Engineer: The target is 8-oxo-dGTP diphosphatase from Mycobacteriales. Its site mixes charged side chains, small nonpolar patches and exposed backbone, so a binder has to cover carbon surfaces without stranding polar groups away from water. How does a 79-residue helical minibinder approach that?

Target sequence: MVAAAIIVDGRLLLAQRTRPPELAGLWELPGGKAEAGESAEDALRRELREELGVEVSGGDRIGDDVPLPDGRVLRAYRVELVSGTPAALDHAELRWVDGRELGEIDLVGNDRGWVPDLRLHLNGRA

Starting binder: QNVARPLAIFLAYLRNFLRNVATASPEQRERLIRRARGYTEIHFLYLAVVYARENGLDGLLEAVREAYRARRERLLFEE

Predicted structure:
Amino acid sequence: MVAAAIIVDGRLLLAQRTRPPELAGLWELPGGKAEAGESAEDALRRELREELGVEVSGGDRIGDDVPLPDGRVLRAYRVELVSGTPAALDHAELRWVDGRELGEIDLVGNDRGWVPDLRLHLNGRA
Amino acid sequence: QNVARPLAIFLAYLRNFLRNVATASPEQRERLIRRARGYTEIHFLYLAVVYARENGLDGLLEAVREAYRARRERLLFEE
Repeated sequence: MVAAAIIVDGRLLLAQRTRPPELAGLWELPGGKAEAGESAEDALRRELREELGVEVSGGDRIGDDVPLPDGRVLRAYRVELVSGTPAALDHAELRWVDGRELGEIDLVGNDRGWVPDLRLHLNGRA
Repeated sequence: QNVARPLAIFLAYLRNFLRNVATASPEQRERLIRRARGYTEIHFLYLAVVYARENGLDGLLEAVREAYRARRERLLFEE
């Protein structure tokens, strides 16, 4: 599992989940499953094209690995927005947040551990 | 706790589904419809769970909670 942190002008892009029902309405870093043999960068490029309609590149790790109940591991990467304007193609809403707003928004539980790391990136210290 | 919020989010899912189906290839459309059937079922049962809990309908809650969990697990397993 891979997740993307897109940061532009000191703001992080978050996406509001529509599914499954128990996570619906919670906010996350957009992303998805890597396919067999697919690098994290290729997985994020494919997923964000589908979910947001944008092209992204790169990907330094942010924060710790998050173990998932099914044995997979969720990892966050900082990616650069290469082209396109993000659109909510698979989410209920998109939102650009600063560090204060990041601490207030209802994040999915898996992503909450990354908040300190994401704030460092939002402040330009990472 | 009430059904208004989950219902609004489900309507956003429907909006996205309709838009994506309208622009999809025939193969992509089939996949979208198949996934939508599974998610529609669990969203309906989830709304029933929320409604039963909100209104204290213990018998209904017991009936729909297990159906929800079984359907949700099958959907995630098939992913």

Analyst: We can compare mutations of the binder, each made on the running best. All structures and outcomes here are computed predictions, not measurements.

Engineer: What does Arg72Ala do in helix 3?

Analyst: It is predicted to bind worse. Arg72 lies against target Glu22 and forms a salt bridge that alanine cannot make. The variant has no reliable placement, possibly because the starting design depends on that charge pair.

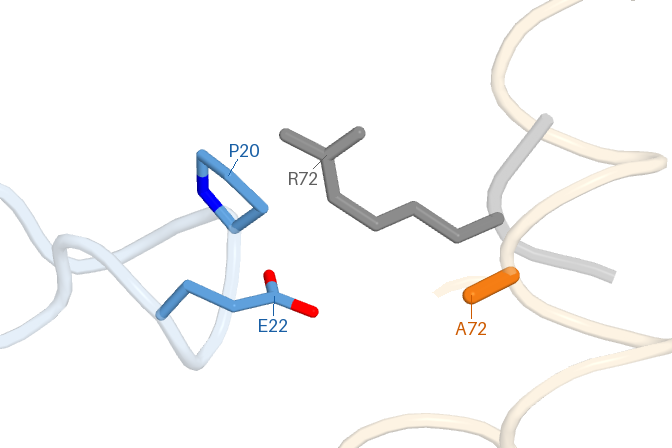
Arg72Ala is shown near target Pro20 and Glu22, with the old side chain gray, the new one orange and target residues blue. The close-ups each come from a single predicted structure, whose polar contacts are dashed; the discussion ignores those that don't recur across predictions.

Engineer: And Leu75Tyr, further along that helix?

Analyst: That scores below the start. Leu75 has no consistent contact here, and the binder's position becomes uncertain with tyrosine. The contacts don't explain the loss.

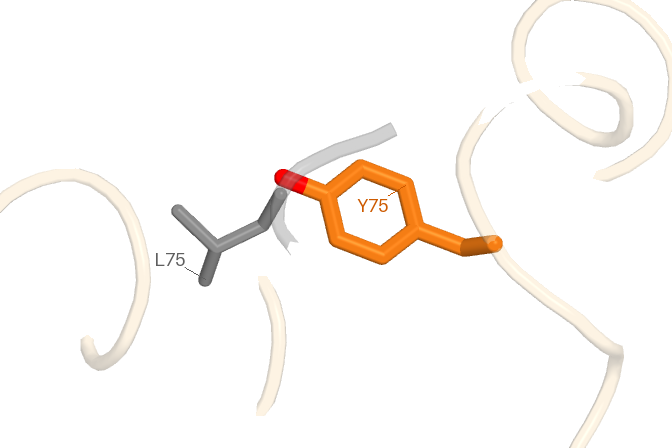
Leu75Tyr is laid onto the earlier pose, with no target residue close enough to draw.

Engineer: How does Arg5Leu fare in helix 1?

Analyst: It comes out behind in the prediction, so the start remains the running best. Arg5 only grazes target Gln16 and Gly25, yet leucine leaves no dependable pose. A long polar side chain may suit this edge.

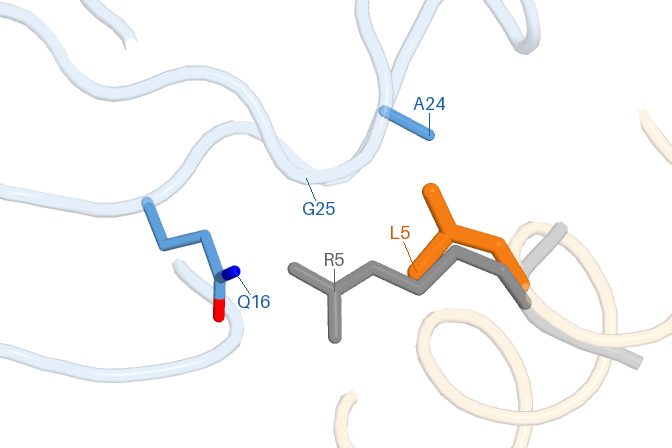
Arg5Leu appears beside target Gln16, Ala24 and Gly25.

Engineer: Suppose Tyr39Ile in helix 2 comes together with Arg72Ala.

Analyst: The pair is predicted to bind better and becomes the running best. Ile39 rests on target Arg19, as tyrosine does, while Ala72 gives up the bridge to target Glu22. The binder shifts: Arg5 gains a hydrogen bond to the backbone of target Ala24, Pro6 meets target Pro21, and Ile9 reaches target Ala92. In exchange, Ala12 loosens from target Ala92, and Arg15 and Asn20 lose bonds to the target backbone at Ala92 and Leu89. Since Arg72Ala alone loses, the compact isoleucine may allow a better seating, but it is not tested alone here.

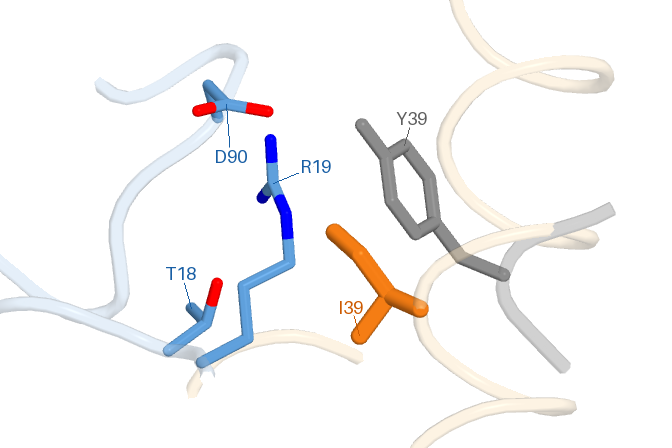
Tyr39Ile is shown with target Thr18, Arg19 and Asp90, the old binder laid onto the new pose.

Engineer: On that design, what about Arg5Thr?

Analyst: A large predicted loss, with no trustworthy pose. Threonine is polar but probably too short to keep arginine's hydrogen bond to the backbone of target Ala24. Together with leucine, it suggests that both reach and polarity matter.

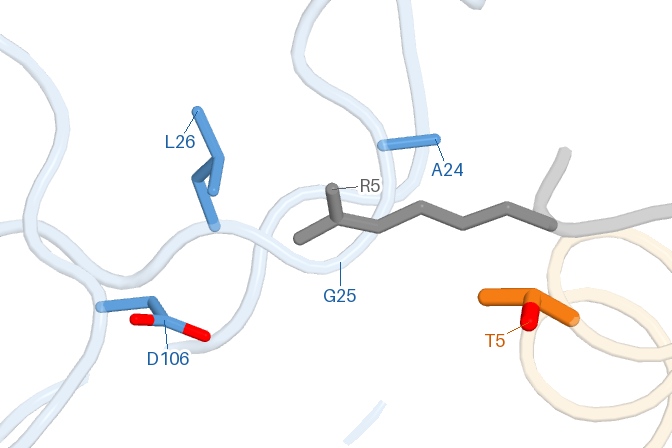
Arg5Thr is drawn with target Ala24, Gly25, Leu26 and Asp106.

Engineer: What happens with Ala12Ile plus Tyr13Gly in helix 1?

Analyst: That design scores far below the running best and cannot be placed with confidence. Ala12 just brushes target Ala92, whereas Tyr13 covers target Thr18 and Asp90. Glycine removes the ring and tends to destabilize helices, and isoleucine might crowd its neighbors. Either could be responsible.

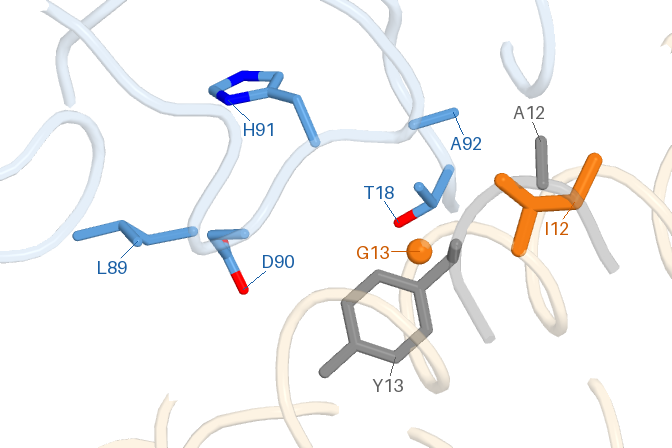
Tyr13Gly and Ala12Ile appear with target Thr18 and Leu89 through Ala92.

Engineer: And Tyr13Lys with Tyr46Trp?

Analyst: They come out far behind in the prediction, with the pose unresolved. Lysine replaces the flat ring over target Thr18 and Asp90 with a flexible chain, while tryptophan enlarges the helix 2 ring lying on target Pro21. Both could disturb the fit, and their effects can't be separated.

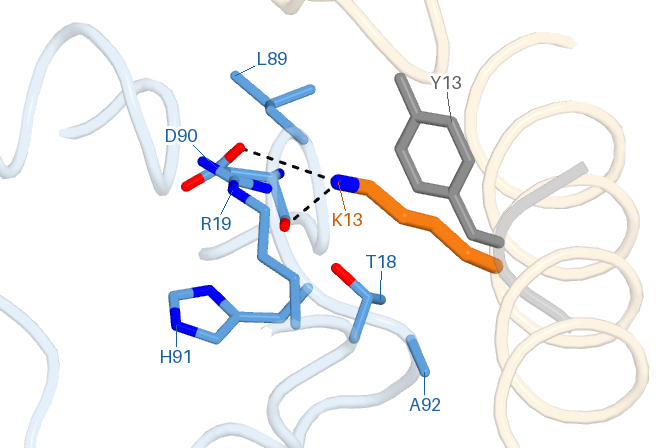
Tyr13Lys is shown near target Thr18, Arg19 and Leu89 through Ala92.

Engineer: What comes of Gln28Ile with Arg35Tyr, both in helix 2?

Analyst: The design is predicted to bind far worse, and its placement is uncertain. Gln28 has no regular partner on the target. Arg35 forms salt bridges with target Glu50 and Asp90, though it also sits near the like charge of target Arg19. Tyrosine cannot keep those bridges, which may matter, but the mutation at position 28 could also contribute.

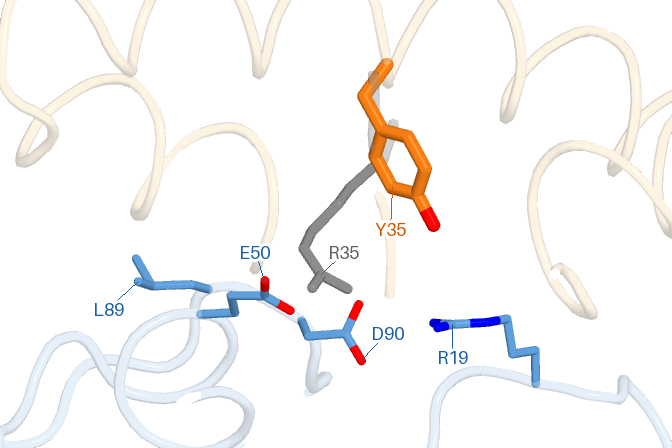
Arg35Tyr is laid onto the earlier pose beside target Arg19, Glu50, Leu89 and Asp90.

Engineer: How about Ala12Arg by itself?

Analyst: It is a predicted gain, and it is carried forward. Where alanine hardly reaches the target, arginine lies along target Ala92, hydrogen bonds to target Gln16 and forms a salt bridge with target Glu93. Its carbon stem and charged tip seem to match this mixed surface.

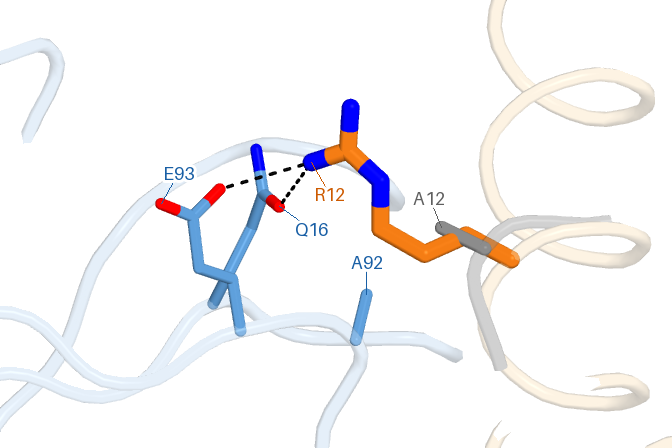
Ala12Arg is drawn beside target Gln16, Ala92 and Glu93.

Engineer: One turn back along helix 1, what does Ile9Val do?

Analyst: It scores about level with the running best, which keeps isoleucine. Ile9 nestles among target Gln16, Thr18, Ala24, Gly25 and Ala92. Valine, one carbon smaller, retains only the contact with target Ala24, and binder Arg12 loses its bridge to target Glu93. Apparently a smaller branched nonpolar residue is enough, and that bridge is dispensable.

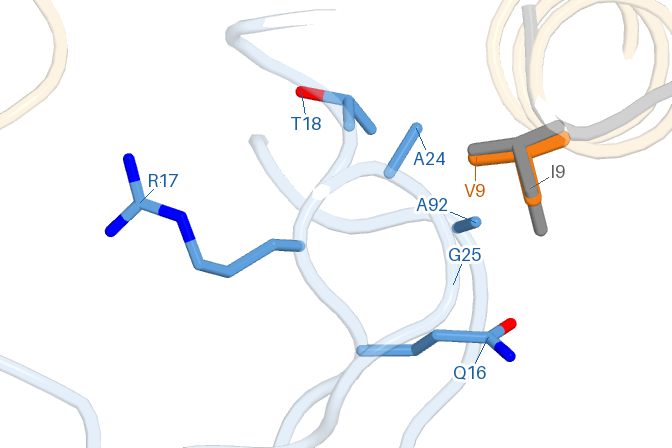
Ile9Val is shown among target Gln16, Arg17, Thr18, Ala24, Gly25 and Ala92.

Engineer: And Ile9Lys at the same position?

Analyst: That comes out far behind in the prediction, without a credible pose. Lysine would put a charge into the snug space that isoleucine fills between target Thr18, Ala24 and Ala92. Taking water away from a charged group is costly, which could explain why valine is tolerated and lysine is not.

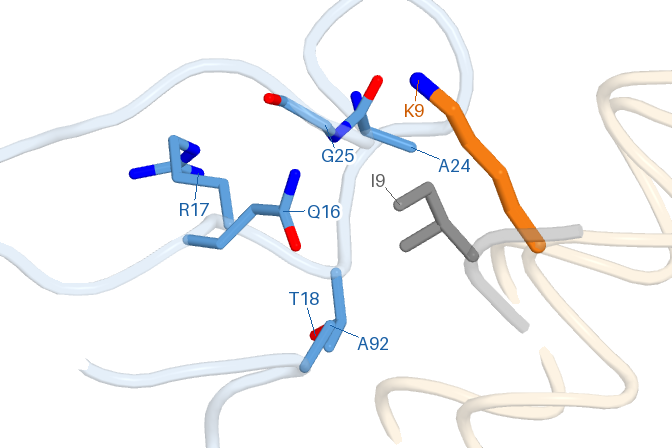
Ile9Lys is laid onto the earlier pose among target Gln16, Arg17, Thr18, Ala24, Gly25 and Ala92.

Engineer: What if Arg12Glu is combined with Arg31Lys in helix 2?

Analyst: The result is a large predicted loss, and the binder has no settled position. Glutamate reverses the charge facing target Glu93, so attraction may turn into repulsion. Lysine keeps the positive charge of Arg31, which rests against target Glu50, but changes its shape. The reversal is the likelier cause on chemical grounds, though neither mutation is isolated.

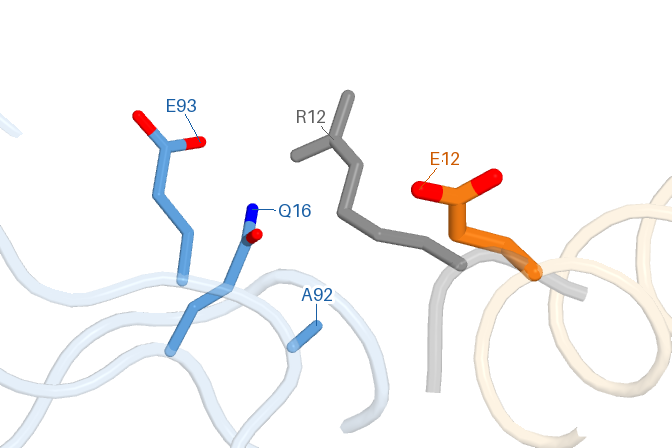
Arg12Glu is laid onto the earlier pose near target Gln16, Ala92 and Glu93.

Engineer: How does Ile39Tyr fare with Glu78Arg, in the binder's tail?

Analyst: It scores far below the running best. Tyrosine touches target Thr18 and Arg19 just as isoleucine does. Glu78 only skims target Lys33 and Arg72, whereas Arg78 lies on target Glu28 and Gly31, bridges to target Glu28 and Asp111, and bonds to the backbone of target Leu29. Elsewhere, Leu75 gains contact with target Pro20, while Ile42 comes off target Pro21. The bulkier ring might unsettle helix 2, but the contacts don't clearly account for so large a drop. New salt bridges are no guarantee of a better prediction.

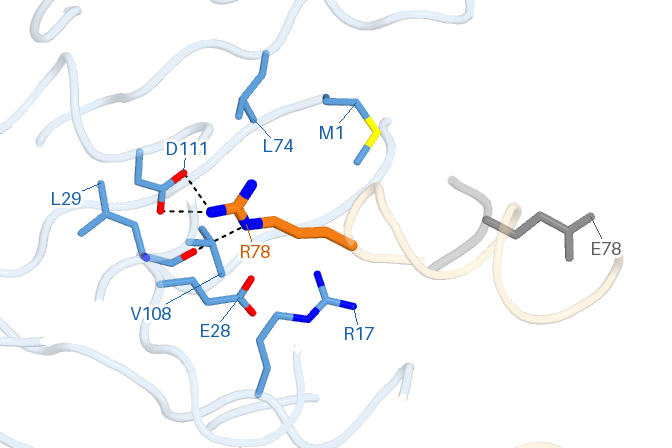
Glu78Arg appears with target Arg17, Glu28, Leu29 and Asp111, the old binder laid onto the new pose.

Engineer: What about Asn20Tyr in helix 1?

Analyst: It is predicted to bind far worse. In the running best, Asn20 hydrogen bonds to the backbone of target Ala88 and leans on target Leu89. Tyrosine lies against target Ala87 and Leu89 without that bond, and the binder moves. Tyr13 gains contact with target Ala92 and His43 with target Thr18, but Ile9 leaves target Ala92, Arg31 leaves target Glu50, and Asn16 loses its bond to the backbone of target His91. The small amide seems to fit this loop in a way the ring cannot.

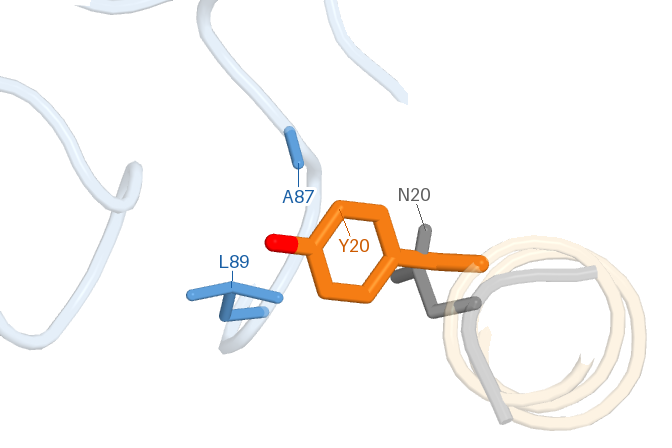
Asn20Tyr is shown beside target Ala87 and Leu89, the old binder laid onto the new pose.

Engineer: What does Leu75Tyr do on the present running best?

Analyst: This time it comes out ahead in the prediction and is kept. Leu75 now rests on target Arg19, and tyrosine holds that contact while adding a backbone hydrogen bond with target Arg17. The same mutation loses on the starting design, where position 75 has no steady partner. The intervening mutations have probably brought this end of helix 3 to where tyrosine can be useful.

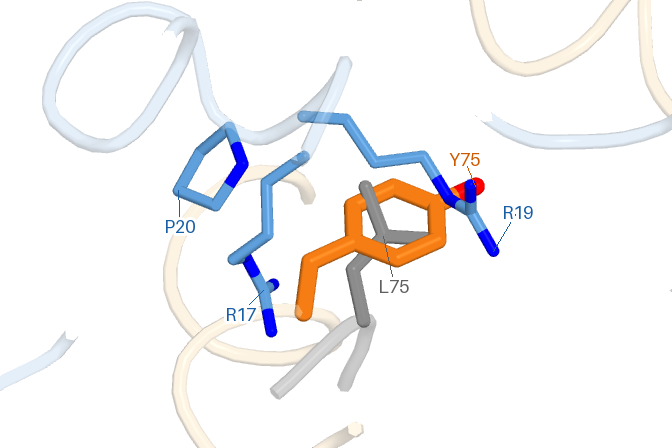
Leu75Tyr is drawn with target Arg17, Arg19 and Pro20.

Engineer: And Arg35Asn on that design?

Analyst: The prediction is essentially unchanged, so Arg35 stays. Asparagine gives up the salt bridges to target Glu50 and Asp90 and scarcely reaches the latter. It also removes a positive charge near target Arg19, so the effects may cancel. This suggests that lost bridges alone don't explain the result for Gln28Ile with Arg35Tyr, leaving tyrosine's bulk or the isoleucine as possible causes.

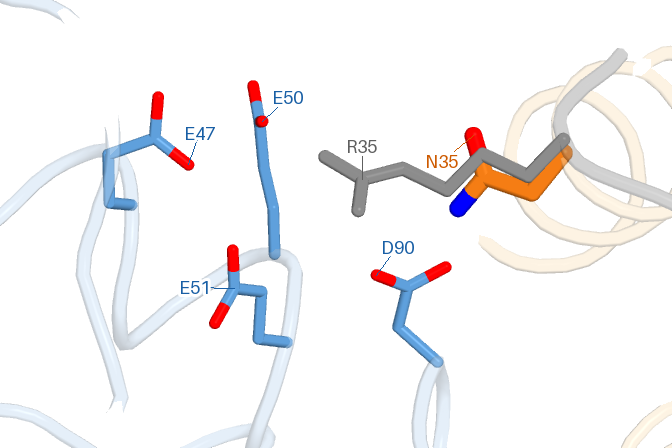
Arg35Asn appears near target Glu47, Glu50, Glu51 and Asp90.

Engineer: How does Tyr46Ile turn out?

Analyst: It brings a large predicted loss and no reliable pose. Tyr46 lies across target Pro21 and Glu22. Aromatic faces pair well with proline rings, and isoleucine probably lacks the necessary breadth and reach. The design containing tryptophan here also loses, though with another mutation, so there is no evidence that any other ring would serve.

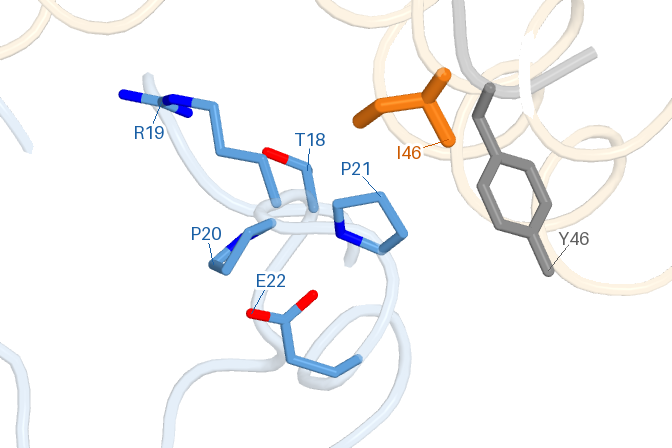
Tyr46Ile is shown alongside target Thr18 through Glu22.

Engineer: And Ile39Gln?

Analyst: That scores far below the running best, with the binder's placement in doubt. Ile39 sits against target Thr18 and Arg19, which are polar but still offer carbon surfaces. Glutamine may bury an amide there without a partner. Taken with the tyrosine designs, this points to a compact nonpolar side chain.

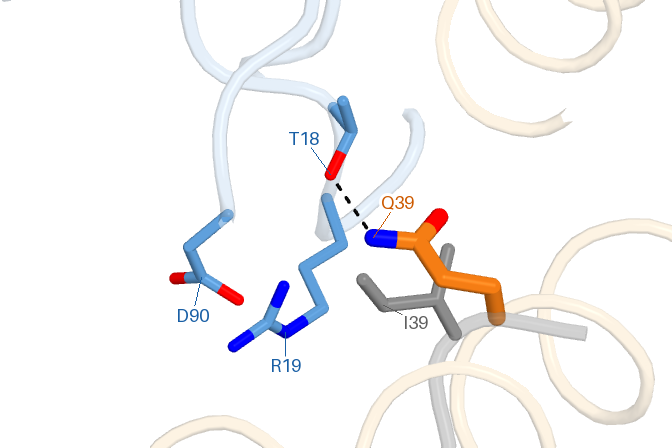
Ile39Gln is drawn beside target Thr18, Arg19 and Asp90.

Engineer: Which design is best overall?

Analyst: The one carrying Ala12Arg, Tyr39Ile, Arg72Ala and Leu75Tyr. It is predicted to bind far better than the start, and its interface is modelled with confidence.

Final binder: QNVARPLAIFLRYLRNFLRNVATASPEQRERLIRRARGITEIHFLYLAVVYARENGLDGLLEAVREAYRARAERYLFEE

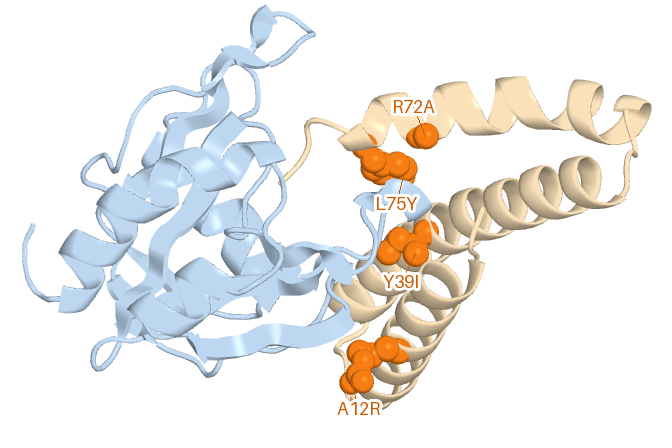
The whole final complex is shown with the target pale blue, the binder pale orange and the side chains that differ from the start as orange spheres.

Engineer: So what does this target want from a binder?

Analyst: The predictions favor close nonpolar and aromatic coverage of the target from Gln16 to Gly25. On the binder, that means isoleucine or valine at 9, isoleucine at 39 and tyrosine at 46. Tyr13 also looks worth keeping, although it is only changed in pairs, and tyrosine at 75 helps in the design where that position already meets the target.

Around that core, they favor polar side chains of the right length: Arg5 to reach the backbone of target Ala24, and Asn20 for the backbone of target Ala88. Arginine is preferred at 12, although in the final model it keeps only its contact with target Ala92. Individual salt bridges seem less decisive, since those of binder Arg35 can go with little change.

The predictions argue against lysine at 9, glutamine and probably tyrosine at 39, a bulky ring at 20, losing the ring at 46, and short or nonpolar residues at 5. A negative charge at 12 is also suspect. They favor judging each mutation in its current setting, because the same substitution can lose on one design and gain on another.